Q: The target is a bacterial 2-iminobutanoate/2-iminopropanoate deaminase.

Target sequence: MKKTDTKNAPAAIGPYSQAVEANGFLFTSGQIPLSPKTMQIVEGGIEAQTEQVIQNLREVLAESHISFEQTVKTTCYLANIDDFEKFNRIYEKYFTEKPARSCISVKALPENVLCEIDLVATLA

Starting nanobody sequence: EVQLVESGGGLVQPGRSLTLSCAASGFTIDGYFMTWYRQAPGKQRELVAFIYEDQIRYADSVKGRFTISRDNAKNSIYLQMNSLRPEDTALYYCAAAPVKFNRLSSSGYYWGQGTQVTVSS

Co-folded model of the target and the binder:
Amino acid sequence: MKKTDTKNAPAAIGPYSQAVEANGFLFTSGQIPLSPKTMQIVEGGIEAQTEQVIQNLREVLAESHISFEQTVKTTCYLANIDDFEKFNRIYEKYFTEKPARSCISVKALPENVLCEIDLVATLA
Amino acid sequence: EVQLVESGGGLVQPGRSLTLSCAASGFTIDGYFMTWYRQAPGKQRELVAFIYEDQIRYADSVKGRFTISRDNAKNSIYLQMNSLRPEDTALYYCAAAPVKFNRLSSSGYYWGQGTQVTVSS
């Protein structure tokens, strides 16, 4: 299994990889709105945070030479379900192929961020 | 009381070397995400290098020229800066952040006051 480690996305700080390639699929760890250039959570609300999460995912996919068009499943975590429409407005600009999706709110996210996304993509 | 104190900055000619030091007190740097940042006049603060456990990473602009290191016994980190260029002129800051839940905690950063590095031909 190939493990992703790109400096263009936030470094994995723990017992996980940014992503793992296995059996023709790419499985990413969850991305939070941490800037890889500063290693700090970006300023702004749900819209700015969603943009950064998606850019982090883009860089992880780029390391495997794929784009969001190869995404088959996303899992989206919100700190507050009331952010869904604002989150979705950003999300829909990037996930235009309409992959399978789960989107839920949770009790807490790491560092009190507003959103986190992981995904599965096909390498074929 | 938590403190980070940078030292070793100064005025140097292009192509020369400097070593910056950052001594921590009030906490043990082992287990912290330790970072050098810099800020040039009129620019945003940028990450130069970080060290966390066995992970080290550098900004592209300094890769191959700068080396970050850690000495847990002296509770300090260092930045060896070789082949200095005028564009390396900046105020250099040491920063420390706790890692919680295997994630970087942005709400707990400790910052030093900075040490000035000026590279002038």

A: Every structure and outcome here is a computer prediction, with nothing measured in a lab.

Q: Numbering sequentially along each chain, the first mutant is N102G, in the binder's CDR3. What does Asn102 touch, and what does the swap do?

A: Its contacts are unknown, since the starting design has no reliable placement on the target. The swap is predicted to strengthen binding, making this mutant the incumbent, the design that further swaps build on. Gly102 lightly brushes the target loop of Ile13, Gly14, Pro15 and Tyr16, where there may be little room for a side chain.

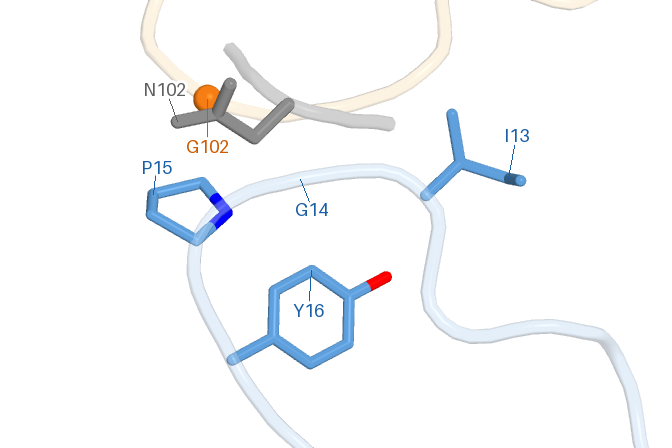
N102G beside target Ile13 to Tyr16, with the old side chain gray, the new residue orange and target residues blue. Throughout, dashed lines are the polar contacts of just the one model drawn; the text counts only contacts that most of the models share.

Q: Binder Phe50, in CDR2, rests against target Ala11 and Ile13. What about F50W together with G102T, which replaces that loop-brushing glycine?

A: The pair is expected to hurt, so the incumbent stays. The mutant cannot be placed with confidence. Both swaps add bulk near target Ile13, and either could cause crowding.

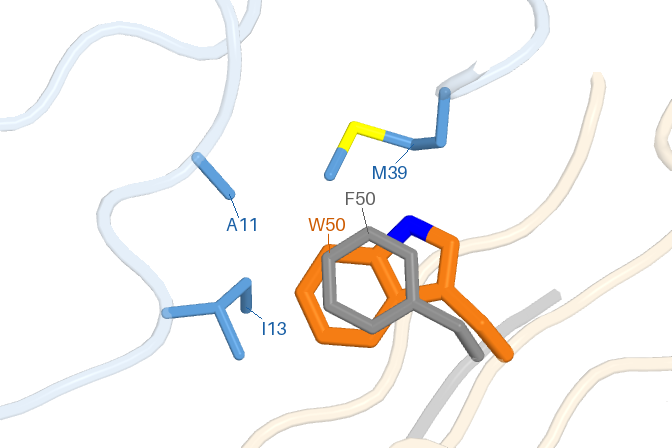
F50W with target Ala11, Ile13 and Met39.

Q: In CDR2, Gln55 hydrogen-bonds to the backbone of target Ala12. Binder Arg57 forms a salt bridge with target Asp5, bonds to the backbone of Thr6, Lys7 and Ala9, and lies against Lys7 and Ala11. How does Q55V with R57L fare?

A: It is predicted to weaken binding greatly and is dropped. No dependable complex emerges. These hydrophobic side chains cannot make the old polar bonds, a plausible cause, though neither swap can be singled out.

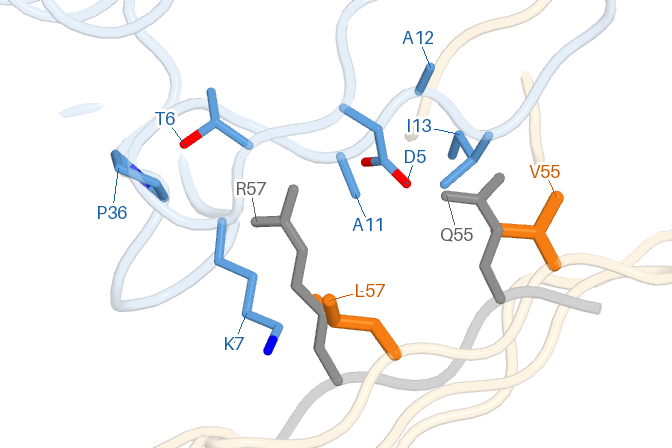
Q55V and R57L near target Asp5, Lys7, Ala11 and Ala12.

Q: CDR3's Ser106 hydrogen-bonds to target Glu111 through both backbone and side chain. What does S106V do?

A: This swap is expected to help and joins the incumbent. Val106 keeps the backbone bond and nestles against target Leu34, Ile41 and Glu111. That partly hydrophobic patch probably suits valine better than it suits a hydroxyl.

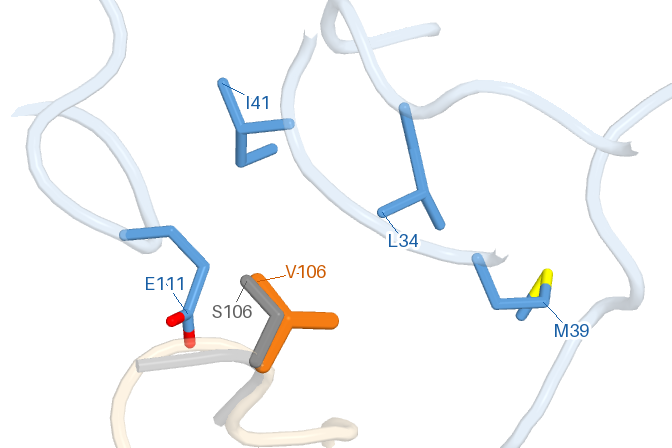
S106V with target Leu34, Met39, Ile41 and Glu111.

Q: What if R57N alone replaces binder Arg57, with its salt bridge to target Asp5 and its backbone bonds?

A: Predicted binding is about the same, and the swap is not kept. Asn57 only grazes target Lys7, so arginine's network seems dispensable. The earlier double swap may therefore have suffered from changing binder Gln55, or from leucine itself at 57.

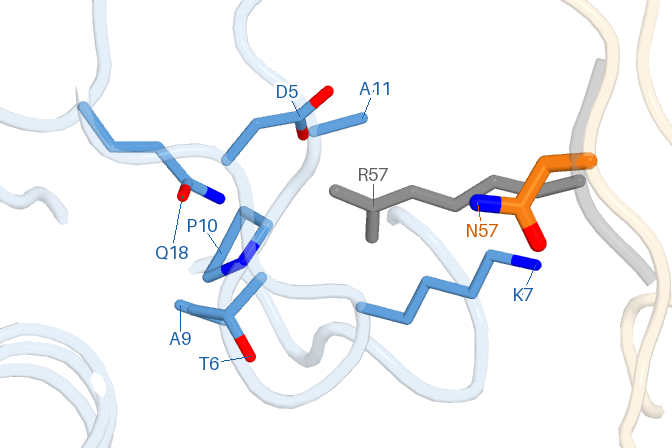
R57N near target Asp5, Thr6, Lys7 and Ala11.

Q: Phe33, in CDR1, sits against target Ile13 and Met39. And F33L?

A: Little change is expected, so Phe33 stays. Leu33 just reaches target Ile13, while binder Phe50 gains contact with target Met39, perhaps compensating for the smaller side chain.

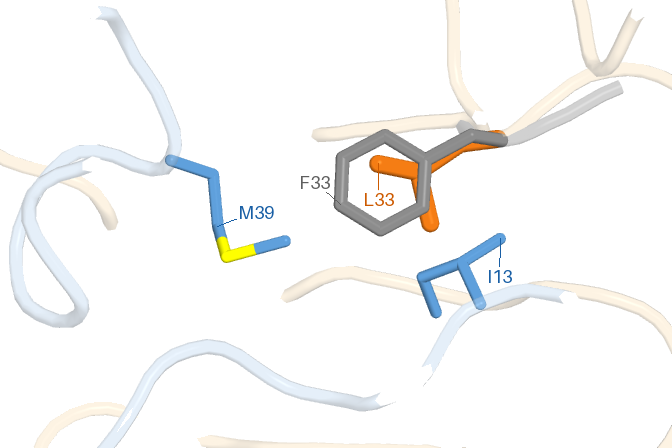
F33L with target Ile13 and Met39.

Q: The next mutant pairs R57Q with S105Y. Binder Arg57 still has its network around target Asp5 and Lys7, and CDR3's Ser105 skims target Glu111. What happens?

A: Together they are predicted to strengthen binding, and both carry forward. Gln57 leans on target Lys7, while Tyr105 still only skims Glu111. Removing a positive charge beside a lysine might help, but the contacts do not clearly explain the gain or assign it to either swap.

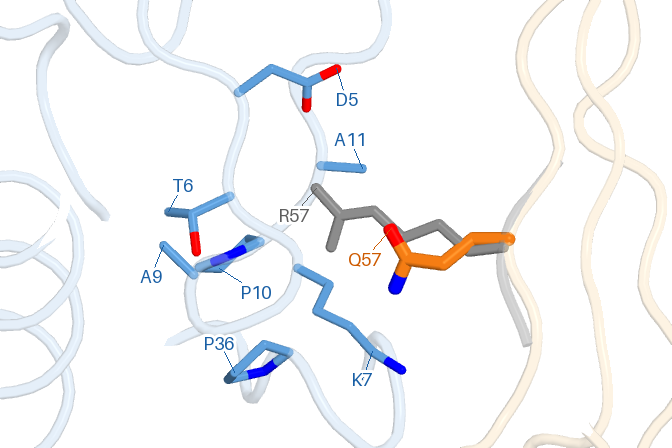
R57Q near target Asp5, Thr6, Lys7 and Ala11.

Q: Binder Gly102 still lies along target Ile13 to Tyr16. What does G102T do alone?

A: It is expected to hurt badly, and glycine stays. The binder has no trustworthy placement. Threonine's branched side chain may crowd the loop, or the binder's backbone may need glycine's flexibility.

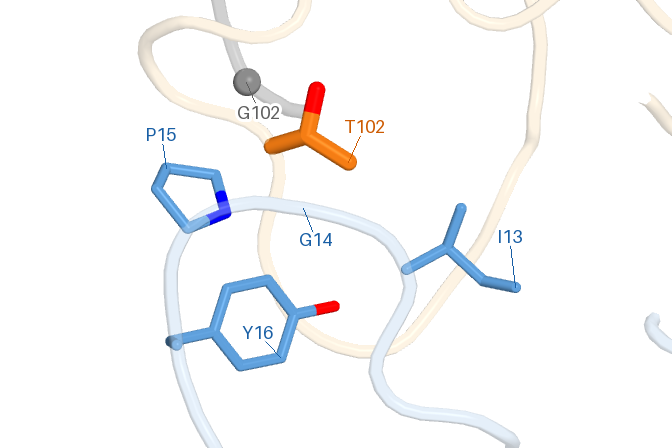
G102T beside target Ile13, Gly14, Pro15 and Tyr16.

Q: How about V106N, where the binder's valine contacts target Leu34, Ile41 and Glu111?

A: The swap is predicted to weaken binding, so the incumbent stands. Asn106 keeps the backbone bond to target Glu111, bonds to Met39's backbone and lies against Gln40, Ile41 and Glu111. Binder Tyr109 also gains a hydrogen bond to target Gln40. Contact with Leu34 disappears, however, suggesting that hydrophobic packing is worth more here than extra polar bonds.

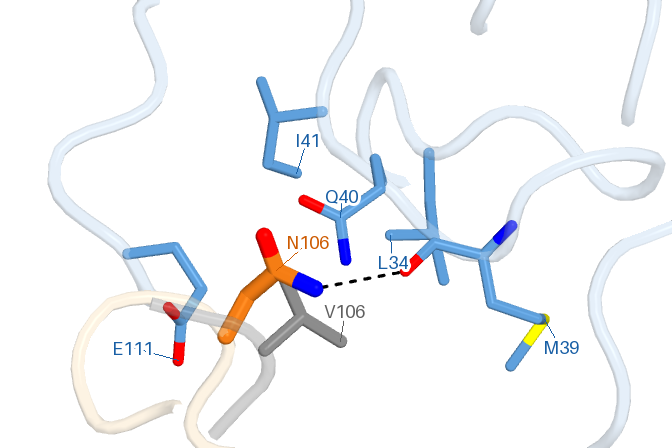
V106N with target Leu34, Met39, Gln40, Ile41 and Glu111.

Q: CDR3's Val99 presses on target Ile13. What comes of V99I?

A: Predicted binding holds level, and the swap is set aside. Ile99 meets Ile13 only faintly. Binder Arg103 gains a salt bridge to target Glu116, and binder Tyr105 takes over from Val106 in packing against target Glu111. These shifts may cancel out.

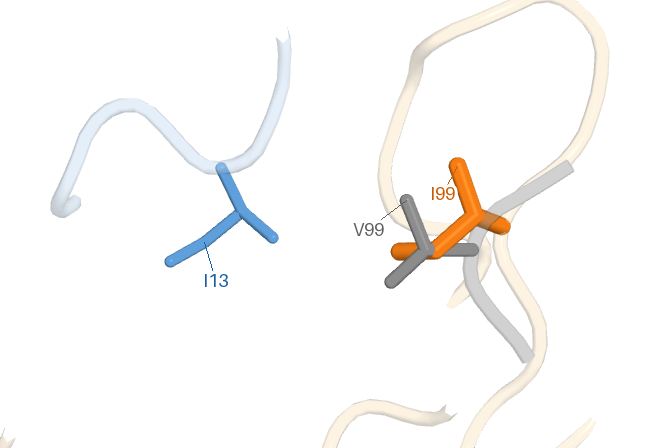
V99I beside target Ile13.

Q: Tyr58, in CDR2, has a glancing contact with target Lys7. What about Y58W?

A: No real difference is expected, so Tyr58 remains. Trp58 hydrogen-bonds to Lys7 through its own backbone, and binder Lys63 no longer sits near that like charge. The larger ring itself appears to add little.

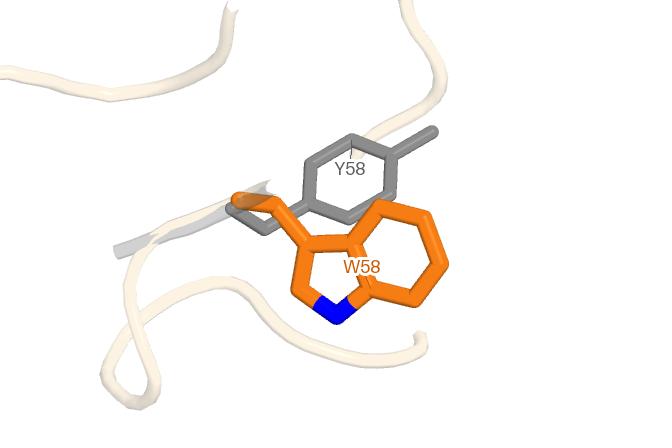
Y58W, with no target residue close enough to be drawn.

Q: CDR3's Arg103 lies against target Pro110. How does R103N fare?

A: It is expected to hurt and is not kept. Asn103 has no lasting contact with the target, probably because it is too short to reach the proline ring.

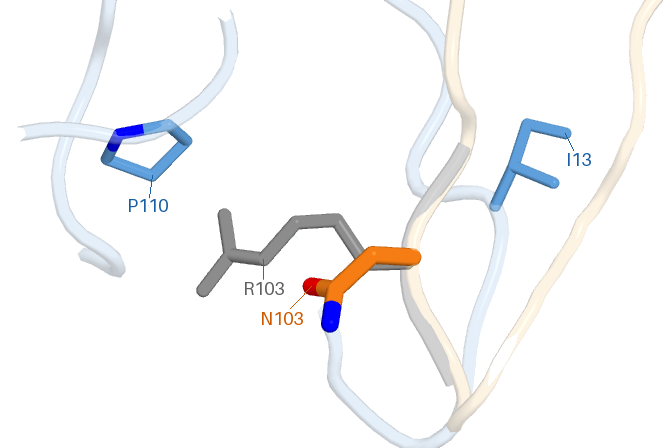
R103N with target Ile13 and Pro110.

Q: What does G102L do, where the binder's glycine brushes target Ile13 to Tyr16?

A: Leucine is predicted to weaken binding sharply, leaving the incumbent in place. Leu102 does rest on target Pro15, but its bulk plausibly prevents a close fit along the rest of the loop.

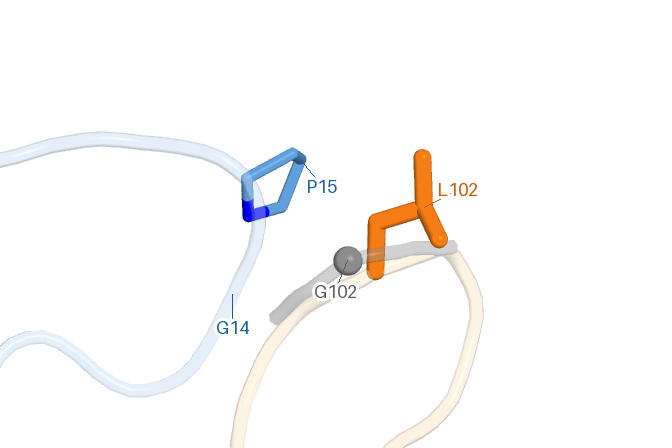
G102L beside target Gly14 and Pro15.

Q: G102Q replaces the same glycine, and S107D replaces a CDR3 serine whose backbone and side chain both hydrogen-bond to target Glu111. What do they do together?

A: They are expected to hurt a great deal, and neither is kept. No reliable complex is modelled. Glutamine may crowd the loop and aspartate may repel Glu111, but their effects cannot be separated.

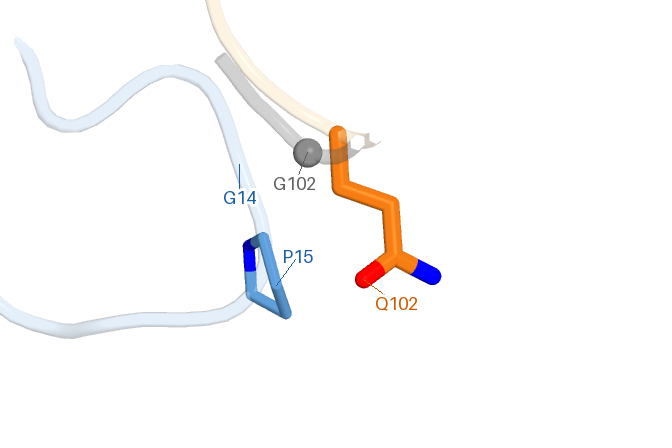
G102Q beside target Gly14 and Pro15.

Q: Binder Val99 contacts target Ile13, while CDR3's Tyr109 grazes target Met39 and Gln40. What about V99I with Y109A?

A: This mutant is predicted to strengthen binding and becomes the incumbent. Ile99 only skims Ile13, and Ala109 has no steady partner. Binder Tyr105 now packs against target Glu111, while binder Val106 loses its packing against Ile41 and Glu111. Since V99I alone is neutral, Y109A seems to make the difference, by itself or in combination, though the contacts do not show why.

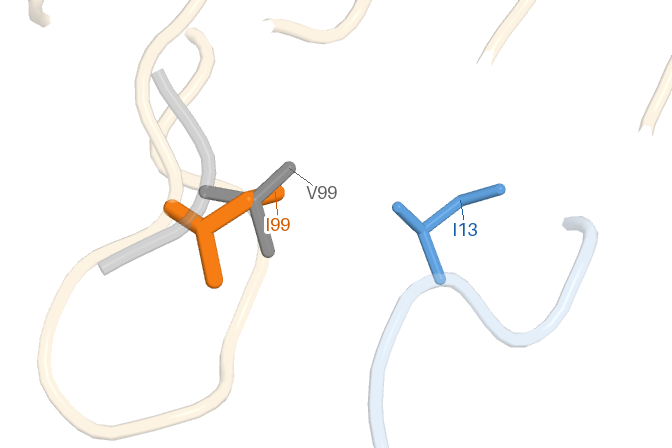
V99I with target Ile13.

Q: And F33S, replacing the binder ring that sits on target Ile13 and Met39?

A: That is expected to hurt severely, so Phe33 stays. Ser33 makes no stable contact. Binder Phe50 also loses its packing against target Ala11, as does binder Gln57 against target Lys7. With leucine tolerated and serine not, position 33 seems to need hydrophobic bulk.

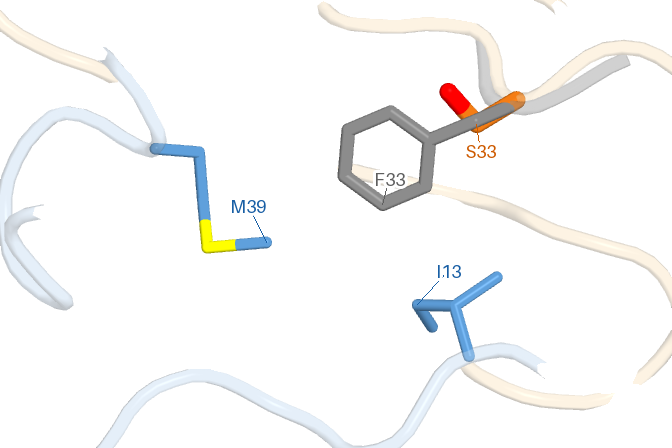
F33S with target Ile13 and Met39.

Q: Which design is best overall?

A: The incumbent carrying R57Q, V99I, N102G, S105Y, S106V and Y109A. It has a confidently modelled interface and is predicted to bind far better than the start.

Final sequence: EVQLVESGGGLVQPGRSLTLSCAASGFTIDGYFMTWYRQAPGKQRELVAFIYEDQIQYADSVKGRFTISRDNAKNSIYLQMNSLRPEDTALYYCAAAPIKFGRLYVSGAYWGQGTQVTVSS

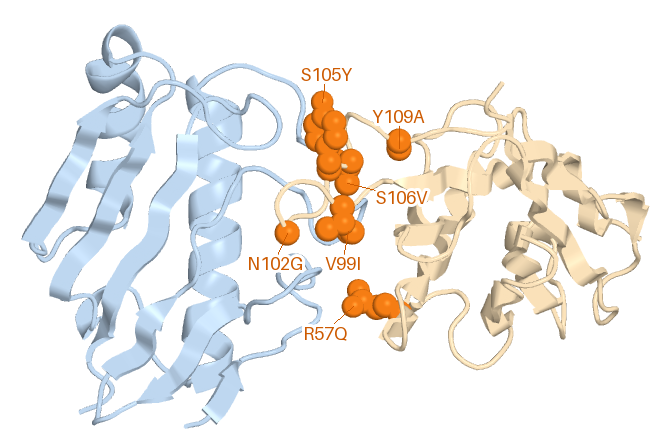
The whole final complex, with the target pale blue, the binder pale orange and side chains that differ from the start as orange spheres.

Q: What does this target want from a binder?

A: The predictions favor hydrophobic cover for target Ile13 and Met39. Binder Phe33 meets both, Phe50, Tyr52 and Leu104 gather around Ile13, and framework Leu47 lies against Met39. Hydrogen bonds complement this packing: binder Gln55 to target Ala12, binder Tyr37 to target Thr38 and Gln40, and binder Ser107 and the Val106 backbone to target Glu111.

On the binder, they favor glycine at 102, a sizeable hydrophobic side chain at 33, a small hydrophobic one at 106 facing target Leu34, and a long one at 103 reaching target Pro110. Positions 57, 58 and 99 tolerate some change. They argue against adding a side chain at 102 and against small polar residues at 33, 103 or 106. Tryptophan at 50, hydrophobic residues at 55 and 57, and aspartate at 107 are also suspect, though only on evidence from paired swaps.